A leucine on a strand of Crl, the sigma factor-binding protein of Vibrio vulnificus, offers a partner both a nonpolar side chain and a backbone open to hydrogen bonding. Crl is the target here, and the binder is a 63-residue helical miniprotein.

Target sequence: MSEVTNNPTHNRLLAKLRAMGPYLRDPQSKEGLYYFDCLSVCIDDRKSPELREFWGWWMELEATEGGFTANYHIGKYDVEGNWLDLAIPKNALEEVNKTQNCFHLKLVKTLEENFQLSVAYHEQSVEFV

Starting binder: QKLEKELKRAIFILERFGQNGKLDEDFIEFLEKLLKKVKKSGKFSKETIEYLERKIQYYKNKQ

Computed backbone of the complex, before any changes:
Amino acid sequence: MSEVTNNPTHNRLLAKLRAMGPYLRDPQSKEGLYYFDCLSVCIDDRKSPELREFWGWWMELEATEGGFTANYHIGKYDVEGNWLDLAIPKNALEEVNKTQNCFHLKLVKTLEENFQLSVAYHEQSVEFV
Amino acid sequence: QKLEKELKRAIFILERFGQNGKLDEDFIEFLEKLLKKVKKSGKFSKETIEYLERKIQYYKNKQ
Repeated sequence: MSEVTNNPTHNRLLAKLRAMGPYLRDPQSKEGLYYFDCLSVCIDDRKSPELREFWGWWMELEATEGGFTANYHIGKYDVEGNWLDLAIPKNALEEVNKTQNCFHLKLVKTLEENFQLSVAYHEQSVEFV
Repeated sequence: QKLEKELKRAIFILERFGQNGKLDEDFIEFLEKLLKKVKKSGKFSKETIEYLERKIQYYKNKQ
């Protein structure tokens, strides 16, 4: 398998991904696999702020030959910060989709404009609903 | 300890939810009260305190 010389270095890629906004989590990322997350909407904002839970998403971006594969996961972030694979209720789904769509468009634009690389959904990725 | 746990939770939310421009006034007030407790405790670094100060001022300026 030939190595494509137009693929960005790890450091150049990190710089551009960080510039998209505070979505990238460095401790959970490594060369070839970049981790992003977002808390999209609060479940119950009547609770004390430190006890609030959120619907949101996380995504793993895997480098491939000539591009990237994005693997999204949607669910609940509990009071301890743990992600749970729970169905998002209808009243929250629009906002989760909005934040994920907004991020995804930035991601595609960033990778295409700076590196001429495409993004595809991973086979197991949760599609926008 | 309660204060340390409270601080970790606040930062987790701040870093992942604040970027969407959705921090409400209750959260900002909570951060202000938390900052006062953090300062009084004497248990946290200057860097942590300055981080909270910058974030609170940033979001207050967006109000």

Every structure and binding outcome described here is computed, not measured.

That leucine is Leu39. The binder initially surrounds it with Phe12, Arg16 and Phe17, and Arg16 also forms a salt bridge with Crl's Asp37. On the binder's second helix, Phe27 and Phe30 meet Crl's Pro49. Each variant is built on the best design so far, the baseline.

Introduced into the starting binder, G18P produces a predicted gain in binding. The loop glycine has no lasting contact, whereas proline rests against Crl's Leu39, Ser40 and Thr99, although neighboring Phe17 loses much of its own packing. Proline plausibly both adds nonpolar surface and stiffens the loop. This variant becomes the baseline.

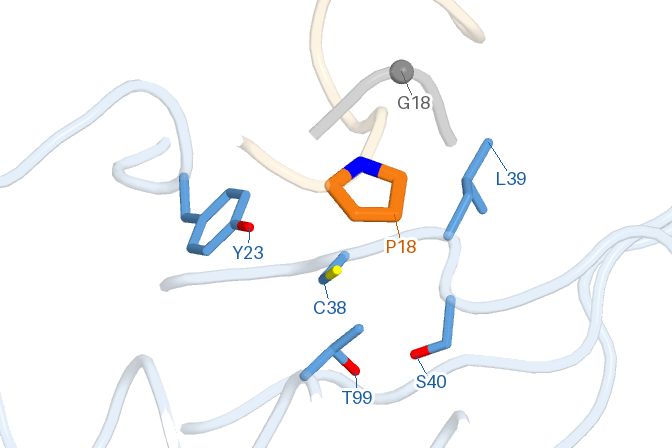
G18P, with the old residue gray and the new orange, beside target Tyr23, Cys38, Leu39, Ser40 and Thr99 in blue. In every panel, a dashed line is a polar contact in that particular model; a bond that most other predictions lack is treated as absent in the text.

Binding after F27D is predicted to be far weaker. The second helix loses the ring that lies against Crl's Pro49, and the binder can no longer be placed reliably. A small, charged carboxylate is probably a poor cover for proline.

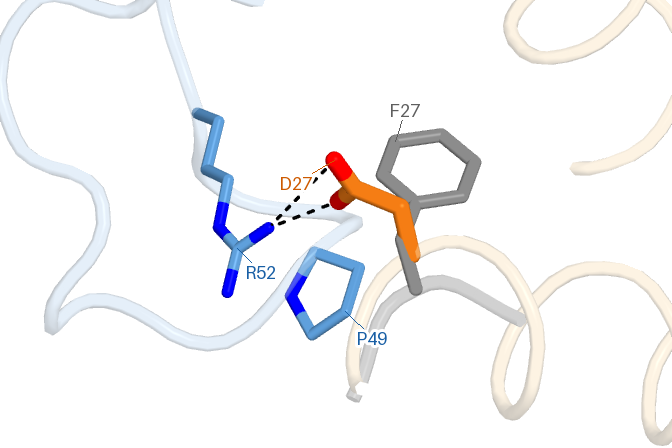
F27D with target Pro49 and Arg52.

Judged against the baseline, F27D with L52F confers greatly diminished binding in the model. The pose is again uncertain. The binder's Leu52, on the third helix, has no regular target contact, and enlarging it does not compensate for the missing ring.

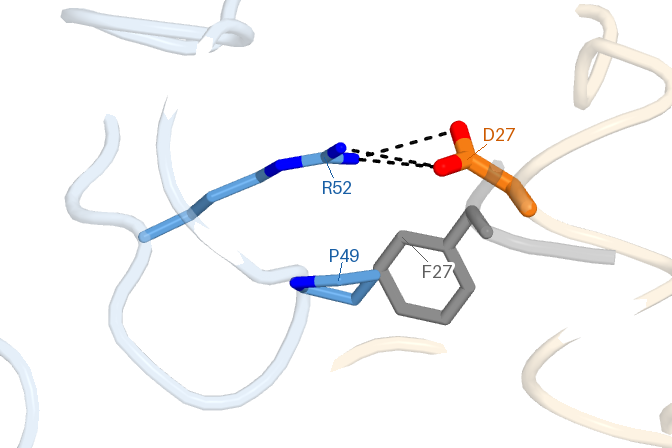
F27D beside target Pro49 and Arg52.

In terms of predicted binding, F12W leaves the binder on par with the baseline. On the first helix, tryptophan keeps phenylalanine's contacts with Crl's Leu39 and Gly81 and also reaches Tyr77. The extra surface brings no evident benefit, so Phe12 stays.

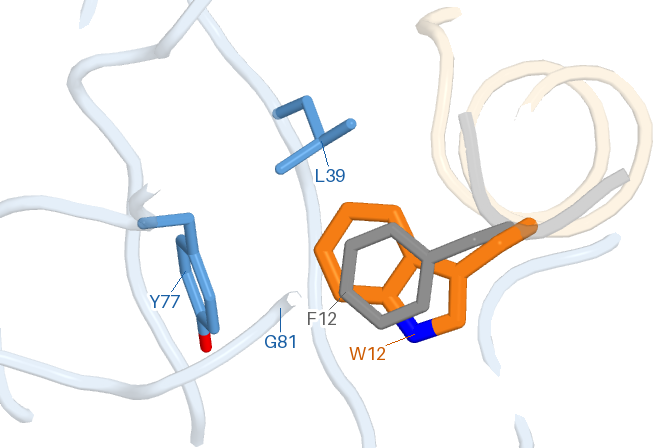
F12W with target Leu39, Tyr77 and Gly81.

Introduced together, E15K and Q19E produce a loss in computed binding. Lys15, ending the first helix, keeps a backbone hydrogen bond to Crl's Arg25 but forfeits glutamate's salt bridge to it. In the loop, Glu19 lacks glutamine's hydrogen bond to Crl's Lys106, and the binder's Phe12 and Pro18 slip off Leu39. Either mutation could be responsible, and neither is kept.

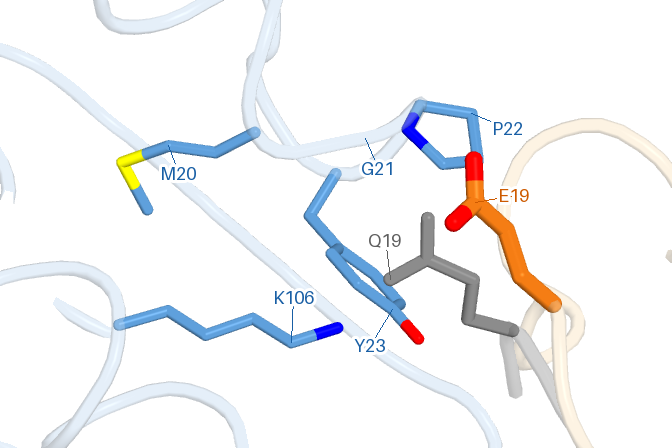
Q19E with target Met20, Gly21, Pro22, Tyr23 and Lys106.

Binding after I13V, F17L and G21Y is predicted to be slightly stronger. Val13 preserves isoleucine's contacts with Crl's Leu39 and Phe54, while Leu17, like the phenylalanine before it, only grazes that patch. Tyr21 adds a light touch from the loop on Crl's Ser40, Cys42 and Phe54. The small gain cannot be assigned to one mutation, and all three enter the baseline.

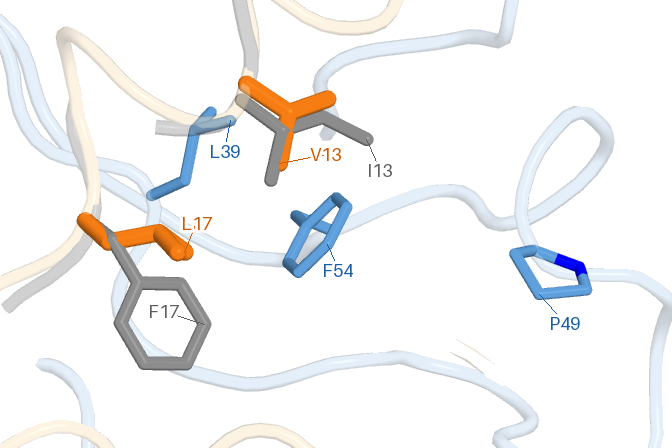
I13V and F17L with target Leu39, Pro49 and Phe54.

Judged against this new baseline, F12W with F30V confers essentially no change in modelled binding. Tryptophan again reaches Crl's Tyr77, while the smaller Val30 holds Crl's Pro49 but lets go of Glu50. Position 30 seems tolerant, although opposing effects could cancel. Both mutations are dropped.

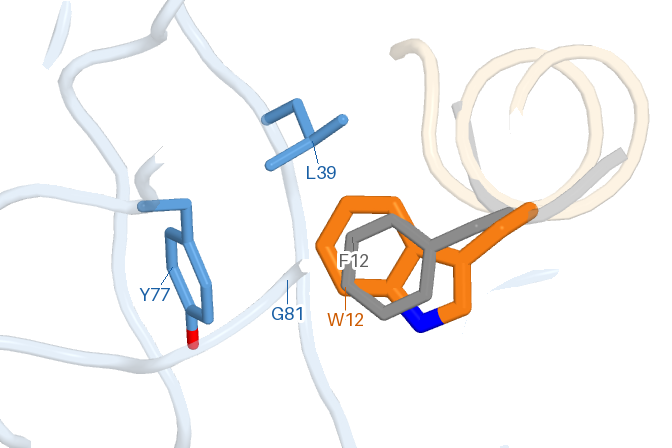
F12W beside target Leu39, Tyr77 and Gly81.

In terms of expected binding, K5H with R16Y makes the binder far inferior to the baseline. On the first helix, His5 gains a hydrogen bond to Crl's Glu80, which lysine scarcely reaches. Tyr16 retains the backbone pairing with Leu39 but, being neutral, cannot form the salt bridge to Crl's Asp37. The binder's Arg9 also loses its hydrogen bonds to the target backbone at Arg52, Asp78 and Val79, so the damage may involve both arginine sites.

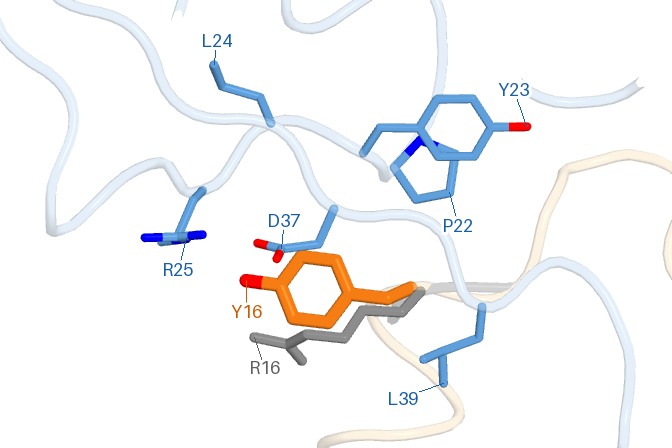
R16Y with target Pro22, Tyr23, Leu24, Arg25, Asp37 and Leu39.

Introduced into the present baseline, F27D produces a large predicted loss in binding. This time aspartate forms a salt bridge with Crl's Arg52, replacing phenylalanine's packing against both Pro49 and Arg52. An ion pair apparently cannot repay the loss of that nonpolar cover.

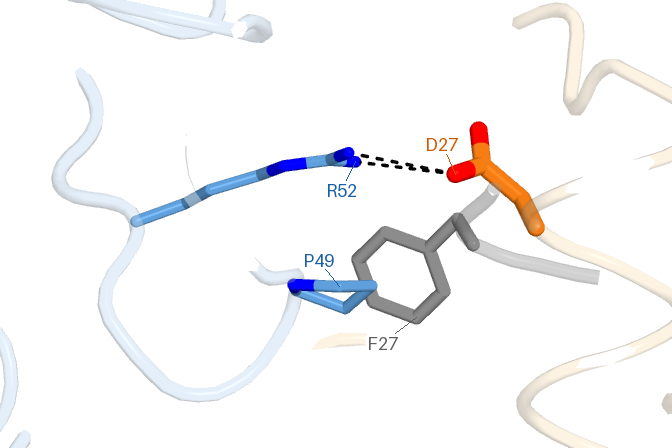
F27D near target Pro49 and Arg52.

Computed binding after Y51F is about the same. Neither ring at this third-helix position makes steady contact with Crl, which probably explains why removing the hydroxyl matters little. Tyr51 stays.

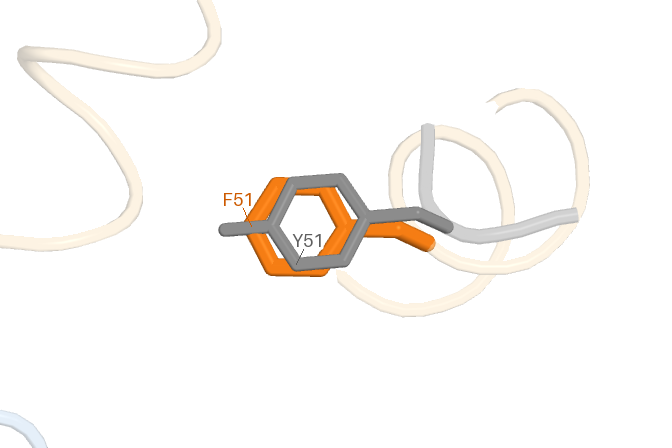
Y51F, with no target residue near enough to draw.

Judged against the baseline, R16Q with P18Y confers sharply diminished binding in the prediction. Gln16 hydrogen-bonds to the target backbone at Pro22, Asp37 and Leu39, but the salt bridge and the backbone-to-backbone bond are gone. Tyr18 finds no stable partner where proline nestles against Crl's Tyr23, Cys38, Ser40 and Thr99. Both losses plausibly contribute, though their shares cannot be separated.

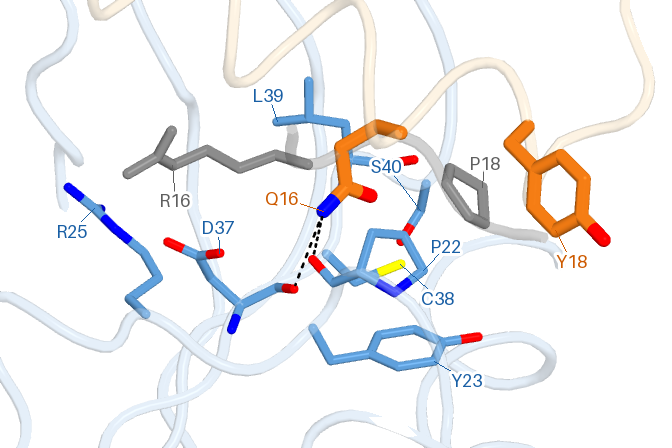
R16Q and P18Y with target Pro22, Tyr23, Arg25, Asp37, Cys38, Leu39 and Ser40.

In terms of predicted binding, A10M with E29K makes the binder slightly superior to the baseline. Methionine extends from the first helix to Crl's Pro49 and Glu50, which alanine does not engage, and the binder's Arg9 regains contact with Glu50. Position 29, on the second helix, stays off the target with either charge. Met10 is the likelier contributor but is not tested alone, and both mutations are carried forward.

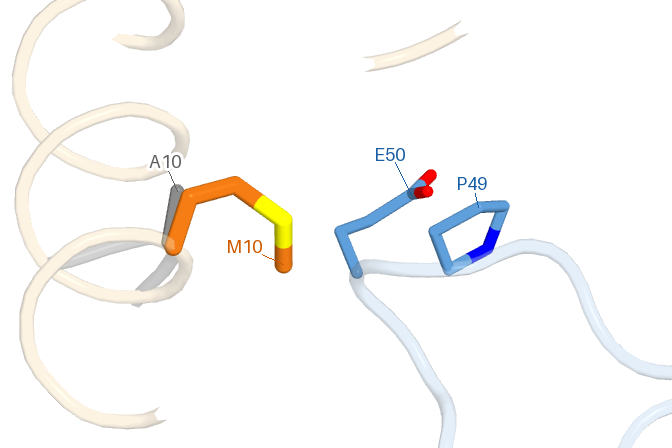
A10M with target Pro49 and Glu50.

Introduced into that baseline, E6A, L7F and F12W produce no net change in modelled binding. Ala6 removes a negative charge near Crl's Glu50, position 7 remains out of contact, and Trp12 again adds Crl's Tyr77. The contacts do not explain why these seemingly helpful first-helix changes yield nothing. None is retained.

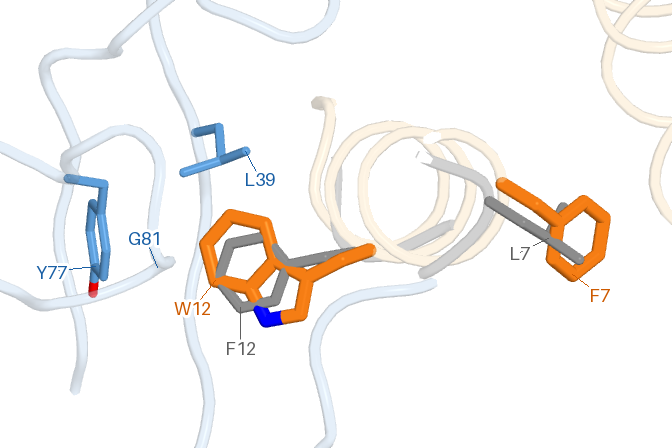
F12W and L7F with target Leu39, Tyr77 and Gly81.

Binding after L17Y, D24S and F27Y is expected to be much weaker. Leu17 has by now settled against Crl's Phe54, which Tyr17 only brushes. In the same loop, Ser24 gives up aspartate's salt bridge to Crl's Arg52, though it also removes a like charge near Asp45. Tyr27 keeps phenylalanine's contacts, so the loop mutations are the more visible suspects, but a cost from its hydroxyl cannot be excluded.

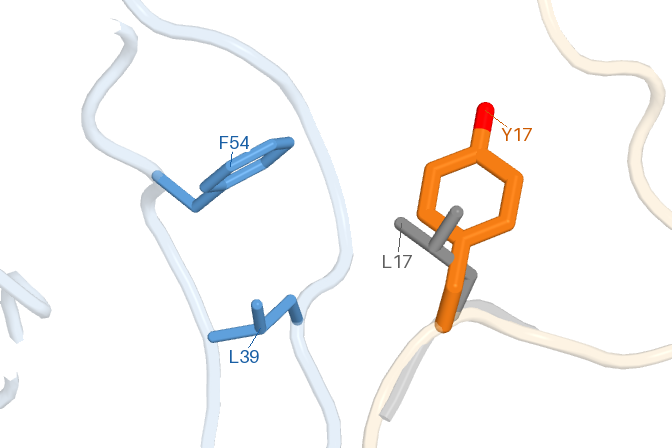
L17Y with target Leu39 and Phe54.

Judged against the baseline, F30Y confers no appreciable change in predicted binding. Tyrosine lies against Crl's Pro49 and Glu50 just as phenylalanine does, suggesting that the hydroxyl is accommodated without being useful. Phe30 stays.

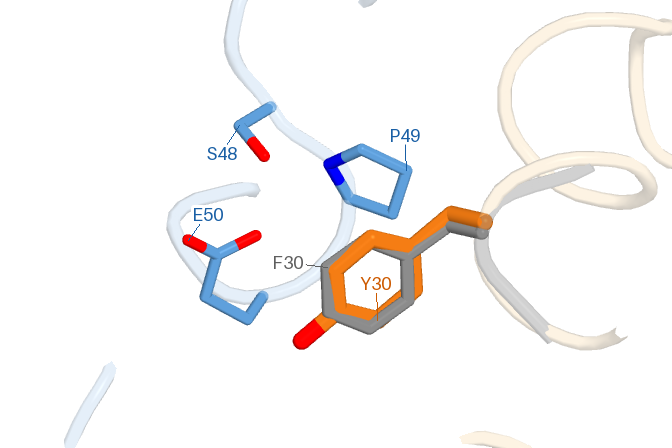
F30Y with target Ser48, Pro49 and Glu50.

The best design overall carries A10M, I13V, F17L, G18P, G21Y and E29K. Its interface is modelled with confidence, and it is predicted to bind far better than the starting binder.

Final binder: QKLEKELKRMIFVLERLPQNYKLDEDFIKFLEKLLKKVKKSGKFSKETIEYLERKIQYYKNKQ

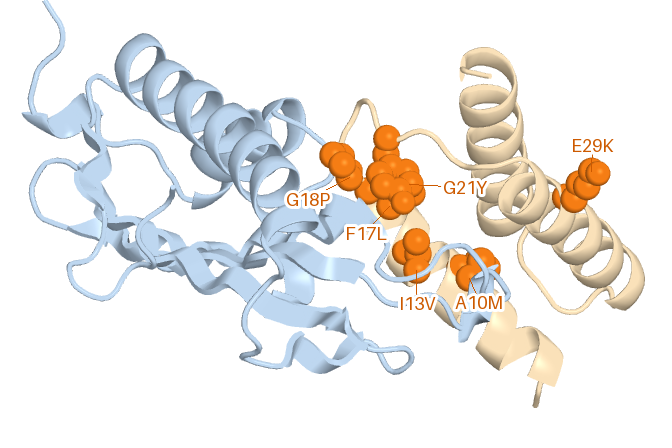
The final complex, with Crl pale blue, the binder pale orange and the side chains that differ from the start as orange spheres.

The predictions favor a binder that covers two nonpolar patches on Crl and pairs with the charges beside them. Around Crl's Leu39 and Phe54, they favor an aromatic ring at binder position 12, modest aliphatic side chains at 13 and 17, and proline at 18 in the adjoining loop. Over Crl's Pro49, they favor phenylalanine at 27, probably helped by methionine at 10, while position 30 accepts tyrosine and perhaps valine. The preferred designs pair the binder's Arg16, Glu15 and Asp24 with Crl's Asp37, Arg25 and Arg52, respectively, and keep Arg9 bonded to the target backbone.

The clearest thing to avoid is aspartate at 27. Combinations that break those salt bridges also fare poorly in the predictions, and a larger ring at 12 adds contact without a computed gain.